# Stepwise edits to a minibinder for a pyridoxamine 5'-phosphate oxidase domain protein

The target is a pyridoxamine 5'-phosphate oxidase N-terminal domain-containing protein from Nitrososphaerota.

Target sequence: MSAGSTNLSEEELHHLFQFRNLVFLATLSKNGSPHVTPVWAEMVDDLILINTFESSAKNKHIINDKRIALSVVEQNNPYNMVSIKGRVIEQTTEGADEHLKRLAKRYLGLGKYYYRKPDHKRIILKIKPEKIMGLSIHPAFYFLAYSPWNK

Starting binder: MTPEEKQQFIIDAARVQFAQWLDEGITLDDLRFWRRYTAREYRKGPDPDLRVVVALLDVAIELYEEYEAEQAQ

Co-folded model of the target and the binder:
Amino acid sequence: MSAGSTNLSEEELHHLFQFRNLVFLATLSKNGSPHVTPVWAEMVDDLILINTFESSAKNKHIINDKRIALSVVEQNNPYNMVSIKGRVIEQTTEGADEHLKRLAKRYLGLGKYYYRKPDHKRIILKIKPEKIMGLSIHPAFYFLAYSPWNK
Amino acid sequence: MTPEEKQQFIIDAARVQFAQWLDEGITLDDLRFWRRYTAREYRKGPDPDLRVVVALLDVAIELYEEYEAEQAQ
Repeated sequence: MSAGSTNLSEEELHHLFQFRNLVFLATLSKNGSPHVTPVWAEMVDDLILINTFESSAKNKHIINDKRIALSVVEQNNPYNMVSIKGRVIEQTTEGADEHLKRLAKRYLGLGKYYYRKPDHKRIILKIKPEKIMGLSIHPAFYFLAYSPWNK
Repeated sequence: MTPEEKQQFIIDAARVQFAQWLDEGITLDDLRFWRRYTAREYRKGPDPDLRVVVALLDVAIELYEEYEAEQAQ
């Protein structure tokens, strides 16, 4: 049984996006400075979808530089984790309100949730992973008191 | 969830949402508007989810007020 891998299977990757795990998304400002924030995300097929306001700093950064990095650590097992380098391949307001509602139901458990900012729209950022580095713990280890970094 | 677990969930969610909203350029006035809007929707048709949203916004507004007070020092 492998303690871990630097290349996650598709199933292992999707697992990290199936729950309420916060995703920490890094974008690059115009001068190249990193900007990191927690976001909600889901994985649909081979794309990672996040939701933000069209006016957000992260969206403005991506207009200028499509490159991103992100990390996900499983909420209840911090040794299941991934680090991804990729790029935003699409920014769209189409379906963004529905997408936000889906994320809110997953992360907050709420069937009714929406935020309105006058004159601003929600936008979906569709991220294509390009380099994936991950570690996963086999499910048989979930019951251990701790999981040292030896996977 | 127990009432204590639900309260803690709301506090934790509000802290995360506060960080996201601050990054997104959401202002204290925006949060107050959203809170008023949600409370009005709740009065039109009470829904437990809307009560949770109001509670979440109350915590986030308090965090934002503390943040702005610290920036003024």

All structures and binding effects here are inferred by computation, not observed in experiments.

## 1. Q17R

Q17, in the binder's first helix, rests against target W40 and hydrogen-bonds to target Y113. The Q17R swap is predicted to decrease affinity for the target, so the starting design remains the incumbent, the best so far. The variant has no reliable modelled placement. A longer, charged side chain may fit poorly beside these aromatic rings.

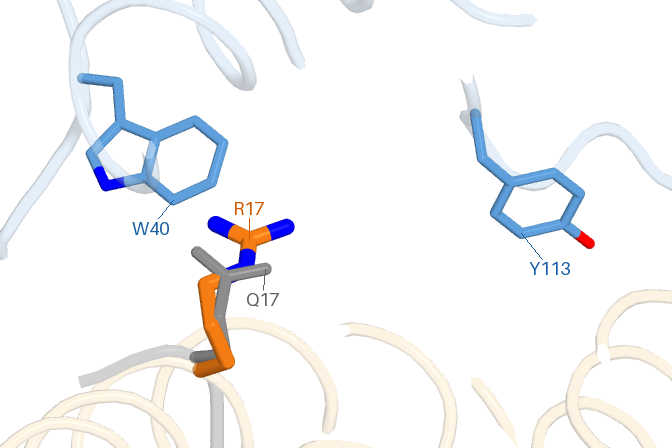
Q17R beside target W40 and Y113, with the old side chain gray, the new one orange and target residues blue. Each close-up shows one of several predicted models, with close polar atoms joined by dashes; only those that persist from model to model count as bonds in the text.

## 2. Q17P

This step puts proline in place of the same glutamine, next to target W40 and Y113. Here Q17P sharply lowers predicted binding and is dropped. The complex cannot be modelled with confidence. Proline lacks both the glutamine's reach and a backbone NH, so it probably distorts helix 1 as well as giving up contacts.

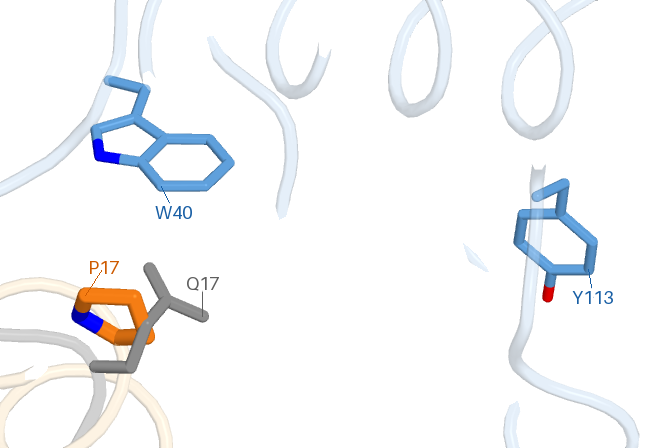
Q17P with target W40 and Y113.

## 3. V16A

Binder V16, in helix 1, makes a nonpolar contact with target L22. V16A likely disfavors complex formation and is set aside. Alanine still touches L22, but binder W34 loses its packing against target Y114, and binder D47 against target K112. The smaller side chain may support the helix less well against the target.

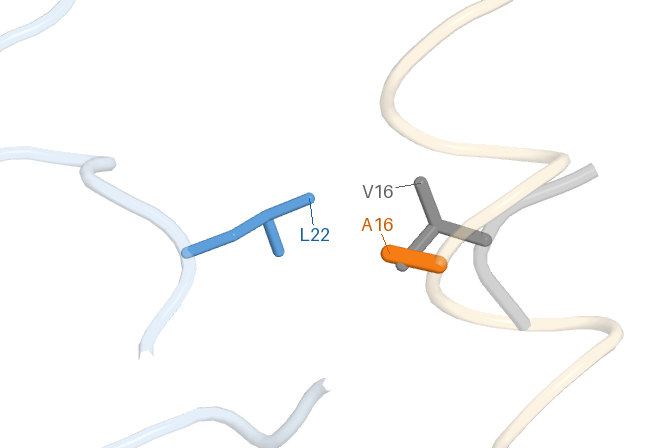
V16A with target L22.

## 4. Q20E and D49E

Binder Q20, in helix 1, lies against target P38. Binder D49, in helix 3, touches target L110 and hydrogen-bonds to the backbone of G111 and K112. The double variant's affinity is estimated to be close to the incumbent's, and neither swap is kept.

Binder E20 leaves target P38 and only grazes N51. Binder E49 keeps target L110 and G111, loses the K112 bond, and gains packing and a hydrogen bond with Y114. A loss at one site may offset a gain at the other, but this step cannot separate them.

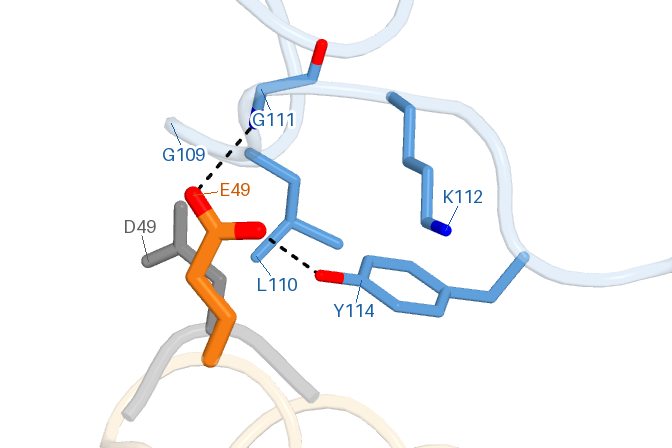
D49E with target G109, L110, G111, K112 and Y114.

## 5. E24P

Binder E24, late in helix 1, touches target F53 and S56, hydrogen-bonds to T52 and forms a salt bridge with R122. The E24P change greatly decreases computed affinity and is discarded. No dependable bound arrangement emerges. Proline removes the carboxylate and may also deform the end of the helix.

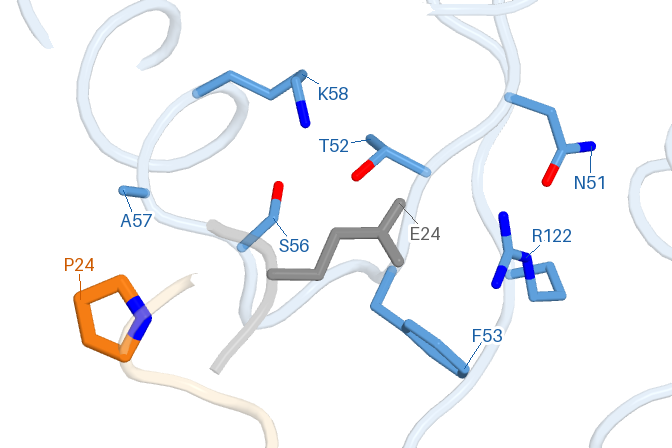
E24P overlaid on the incumbent's pose, with target T52, F53, S56 and R122 among the residues drawn.

## 6. D47E and D49E

D47, in the binder loop before helix 3, forms a salt bridge with target K112. Binder D49 contacts target L110 and the backbone of G111 and K112. Here lengthening both acids strongly raises predicted binding, and the pair enters the incumbent.

Binder E47 gives up the salt bridge and just brushes target Y114. Binder E49 again packs with target L110 and Y114 and hydrogen-bonds to Y114 and the G111 backbone. Elsewhere, binder W21 engages target Y113 and Y115, and binder W34 bonds to the backbone of target R116. Glutamate's extra reach plausibly seats the binder better on this target loop, though neither swap is tested alone.

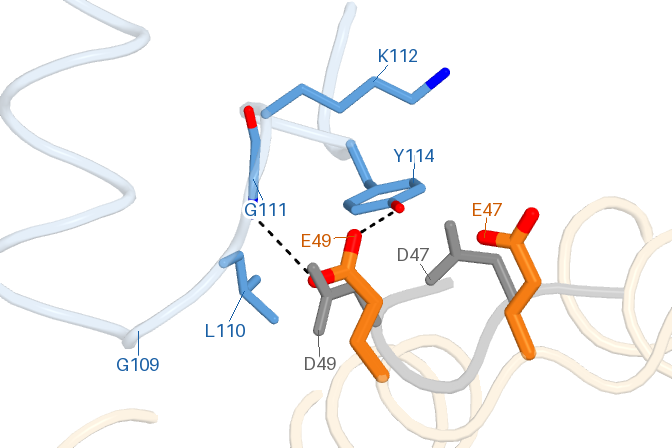
D47E and D49E with target G109, L110, G111, K112 and Y114.

## 7. T38Y

Binder T38, in helix 2, has no consistent contact with the target. T38Y likely favors complex formation and is carried forward. The tyrosine lies against target Y114 and hydrogen-bonds to its backbone, while binder E49 loses its packing on that residue. The longer side chain appears to span a gap that threonine cannot, delivering a ring and a polar tip together.

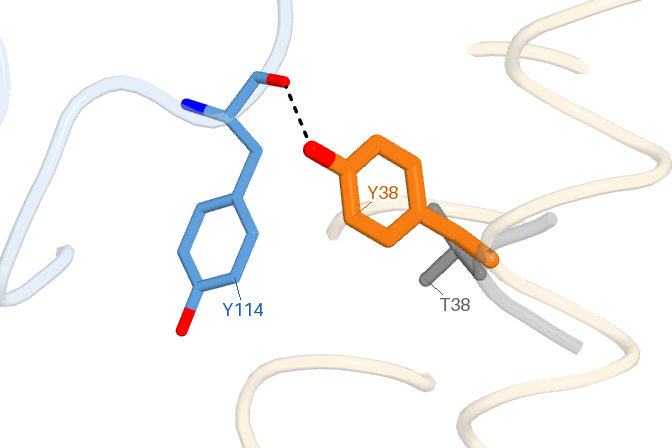
T38Y with target Y114.

## 8. Y38R

Arginine now replaces binder Y38, which contacts the side of target Y114 and bonds to its backbone. The Y38R variant's affinity is estimated to be near the incumbent's, so tyrosine stays. Arginine reproduces both interactions, although its positive charge sits close to target K112. Reach and a hydrogen-bond donor seem to matter more here than an aromatic ring.

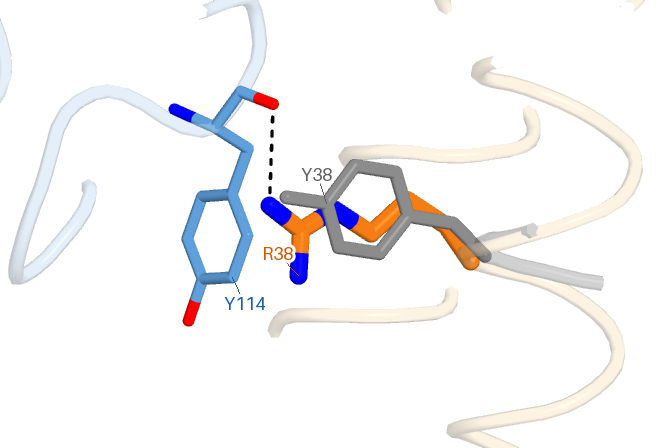
Y38R with target Y114.

## 9. F9M

Binder F9, early in helix 1, sits against target R20 and L108. The F9M change is predicted to decrease affinity severely and is not retained. The model finds no convincing way to dock the variant. Methionine is also nonpolar, so the site probably depends on the broad, rigid face of the ring.

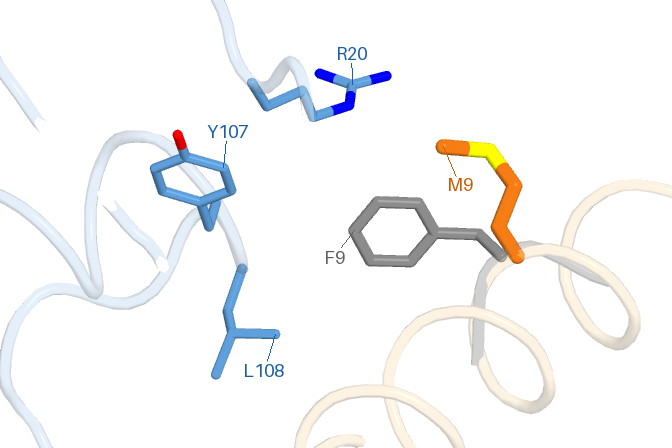
F9M overlaid on the incumbent's pose, with target R20, Y107 and L108.

## 10. E49K

Binder E49 touches target L110 and hydrogen-bonds to Y114 and the G111 backbone. Here E49K lowers predicted binding by a wide margin, and glutamate stays.

The binder shifts, with the lysine moving to target G109 and Y113. Binder F9 comes away from target L108, and binder Q17 and W21 lose their bonds to target Y113. Lysine cannot accept hydrogen bonds as a carboxylate does, and its charge probably suits this lysine- and arginine-rich loop poorly.

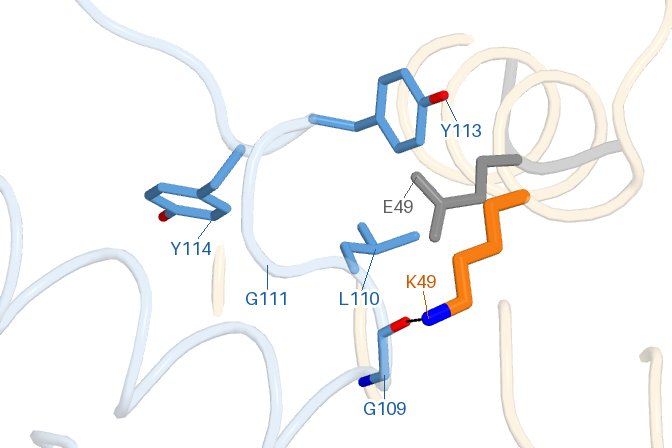
E49K with target G109, L110, G111, Y113 and Y114.

## 11. V16W

This step puts a large aromatic side chain at binder V16, the neighbor of target L22. V16W likely leaves complex formation about unaffected, and valine is retained. Tryptophan touches L22 without finding another steady partner. Taken with V16A, this suggests that the site wants at least valine's bulk and tolerates more without rewarding it.

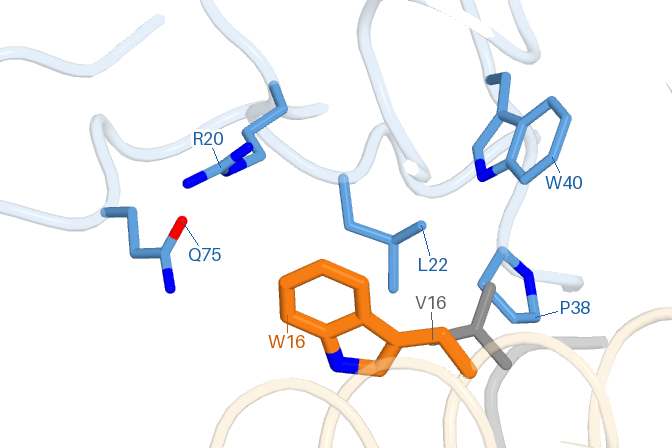
V16W with target R20, L22, P38, W40 and Q75.

## 12. Q17F and D23L

Both positions lie in binder helix 1. Q17 meets target W40 and Y113, while D23 hydrogen-bonds to target H35, touches T37 and A57, and forms a salt bridge with K58. The double variant's affinity is estimated to be far below the incumbent's, and both swaps are dropped.

Its placement on the target is uncertain. Leucine cannot supply aspartate's polar side-chain interactions, and phenylalanine may crowd target W40. Either or both could be responsible.

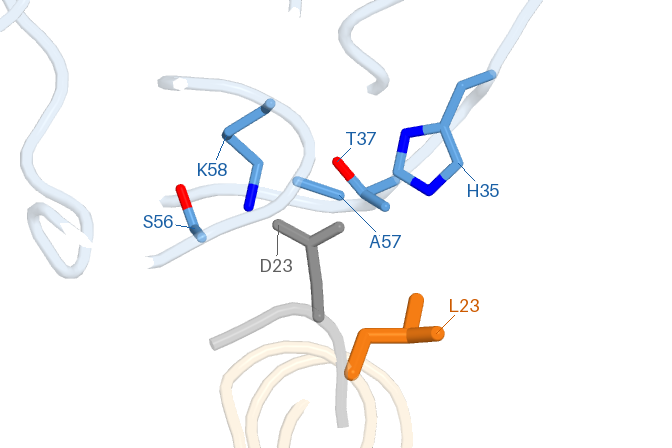
D23L with target H35, T37, S56, A57 and K58.

## 13. V53L

Binder V53, in helix 3, nestles among target L110, Y114 and Y115, and its backbone hydrogen-bonds to Y115. The V53L change markedly decreases modelled affinity, so valine stays.

Leucine keeps target L110 but trades Y114 and Y115 for Y113. Binder Y38 loses its packing on target Y114, and binder E49 its hydrogen bond to that residue. The larger, differently branched side chain seems to upset a close fit, and a restored salt bridge from binder E47 to target K112 does not compensate.

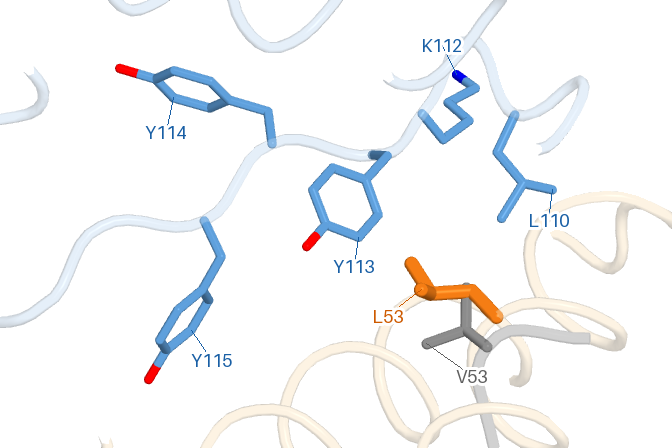
V53L with target L110, K112, Y113, Y114 and Y115.

## 14. Q20R

Binder Q20 lies over P38, in a strand of the target. Here Q20R steeply lowers predicted binding and is left out. The variant does not settle into a trustworthy pose. A bulky positive group may be hard to accommodate on the largely nonpolar surface around target P38 and W40.

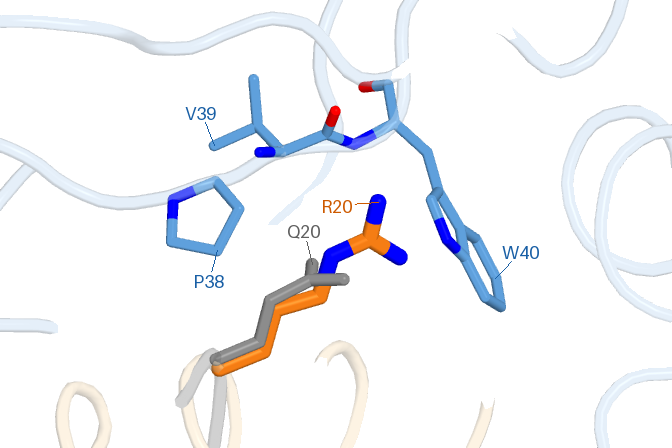
Q20R overlaid on the incumbent's pose, with target P38, V39 and W40.

## 15. Y38F

This swap removes only the hydroxyl of binder Y38, the residue that touches target Y114 and bonds to its backbone. Y38F likely disfavors complex formation strongly, and the incumbent stands.

The ring moves to target Y115 and the backbone bond disappears. Binder E49 and L50 also lose interactions with target Y114, and binder W21 its bond to target Y113. Since arginine serves about as well as tyrosine, the hydrogen bond is probably what holds a large side chain in a useful position here.

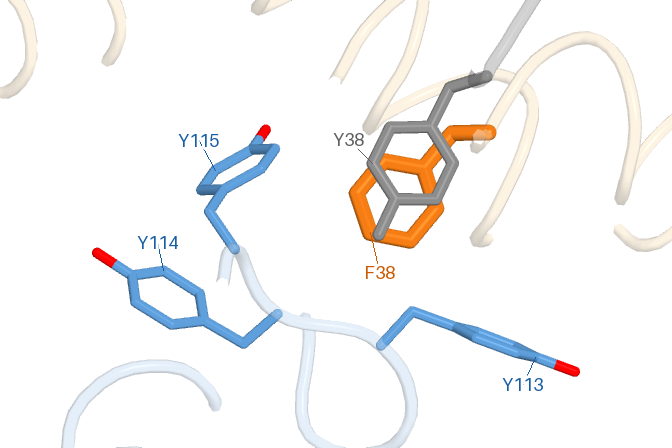
Y38F with target Y113, Y114 and Y115.

## 16. Q20M

Methionine replaces binder Q20, the glutamine resting on target P38. The Q20M variant's affinity is estimated to be higher than the incumbent's, and it becomes the new incumbent.

The methionine covers target W40 as well as P38. A flexible, uncharged side chain plausibly matches this greasy patch better than glutamine, arginine or the glutamate of step 4. Binder Q17 loses its hydrogen bond to target Y113, which suggests that this bond is dispensable.

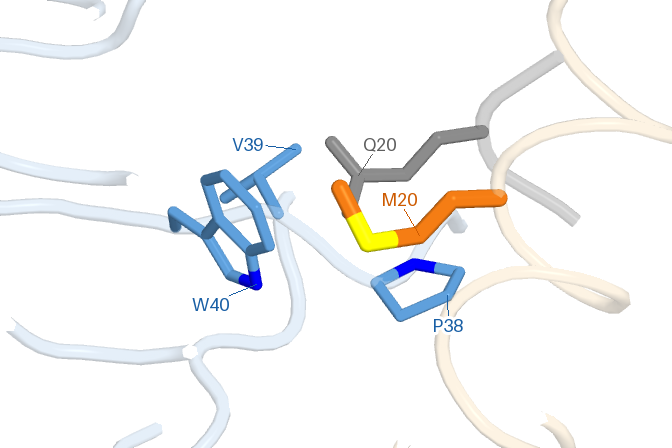
Q20M with target P38, V39 and W40.

## 17. E24D

In the incumbent, binder E24 leans on target F53. Shortening it with E24D leaves predicted affinity essentially unaltered, and glutamate is kept. Aspartate maintains the F53 contact and adds a salt bridge to target K58. That bridge may bring little because binder D23 already pairs with the same lysine.

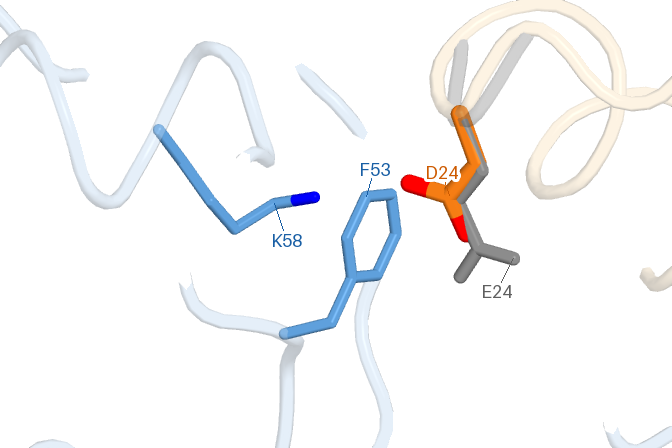
E24D with target F53 and K58.

## The best design

The best design comes from step 16 and carries Q20M, T38Y, D47E and D49E. It is predicted to bind far better than the starting design, with a confidently modelled interface.

Final binder: MTPEEKQQFIIDAARVQFAMWLDEGITLDDLRFWRRYYAREYRKGPEPELRVVVALLDVAIELYEEYEAEQAQ

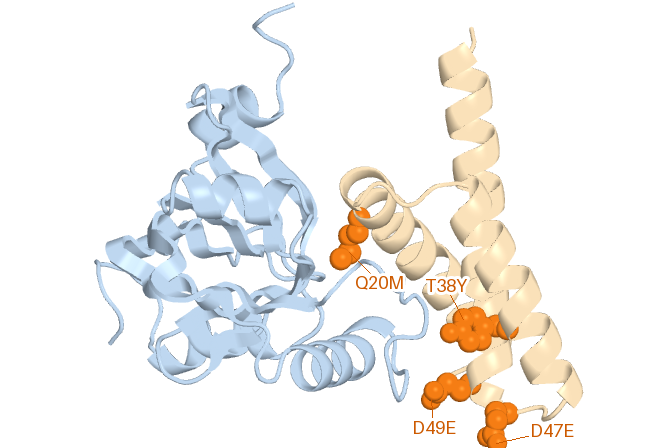
The final complex, with the target pale blue, the binder pale orange and the side chains that differ from the start as orange spheres.

## What this target wants from a binder

The predictions favor a close fit to the target loop from L110 to K117. Binder position 38 needs a long hydrogen-bond donor, tyrosine or arginine, that reaches the backbone of target Y114. Position 53 prefers compact valine. Glutamates at binder 47 and 49 are favored as a pair, with E49 bonding to target G111 and Y114. Binder W21, D30, W34, L50, V52, L56 and L57 also line this loop, though they are never varied.

Along binder helix 1, the predictions favor phenylalanine at 9 for target R20 and L108, a nonpolar residue at least as large as valine at 16 for target L22, and methionine at 20 for target P38 and W40. Glutamine is the best residue tried at 17, and either acid serves at 24. Binder D23 suits target H35 and K58, although its contribution is not isolated.

The swaps to avoid, by these predictions, are proline at binder 17 or 24, arginine at 17 or 20, lysine at 49, and the combination of Q17F with D23L. Mild-looking changes also carry a modelled cost: V16A a clear one, and F9M, Y38F and V53L a large one.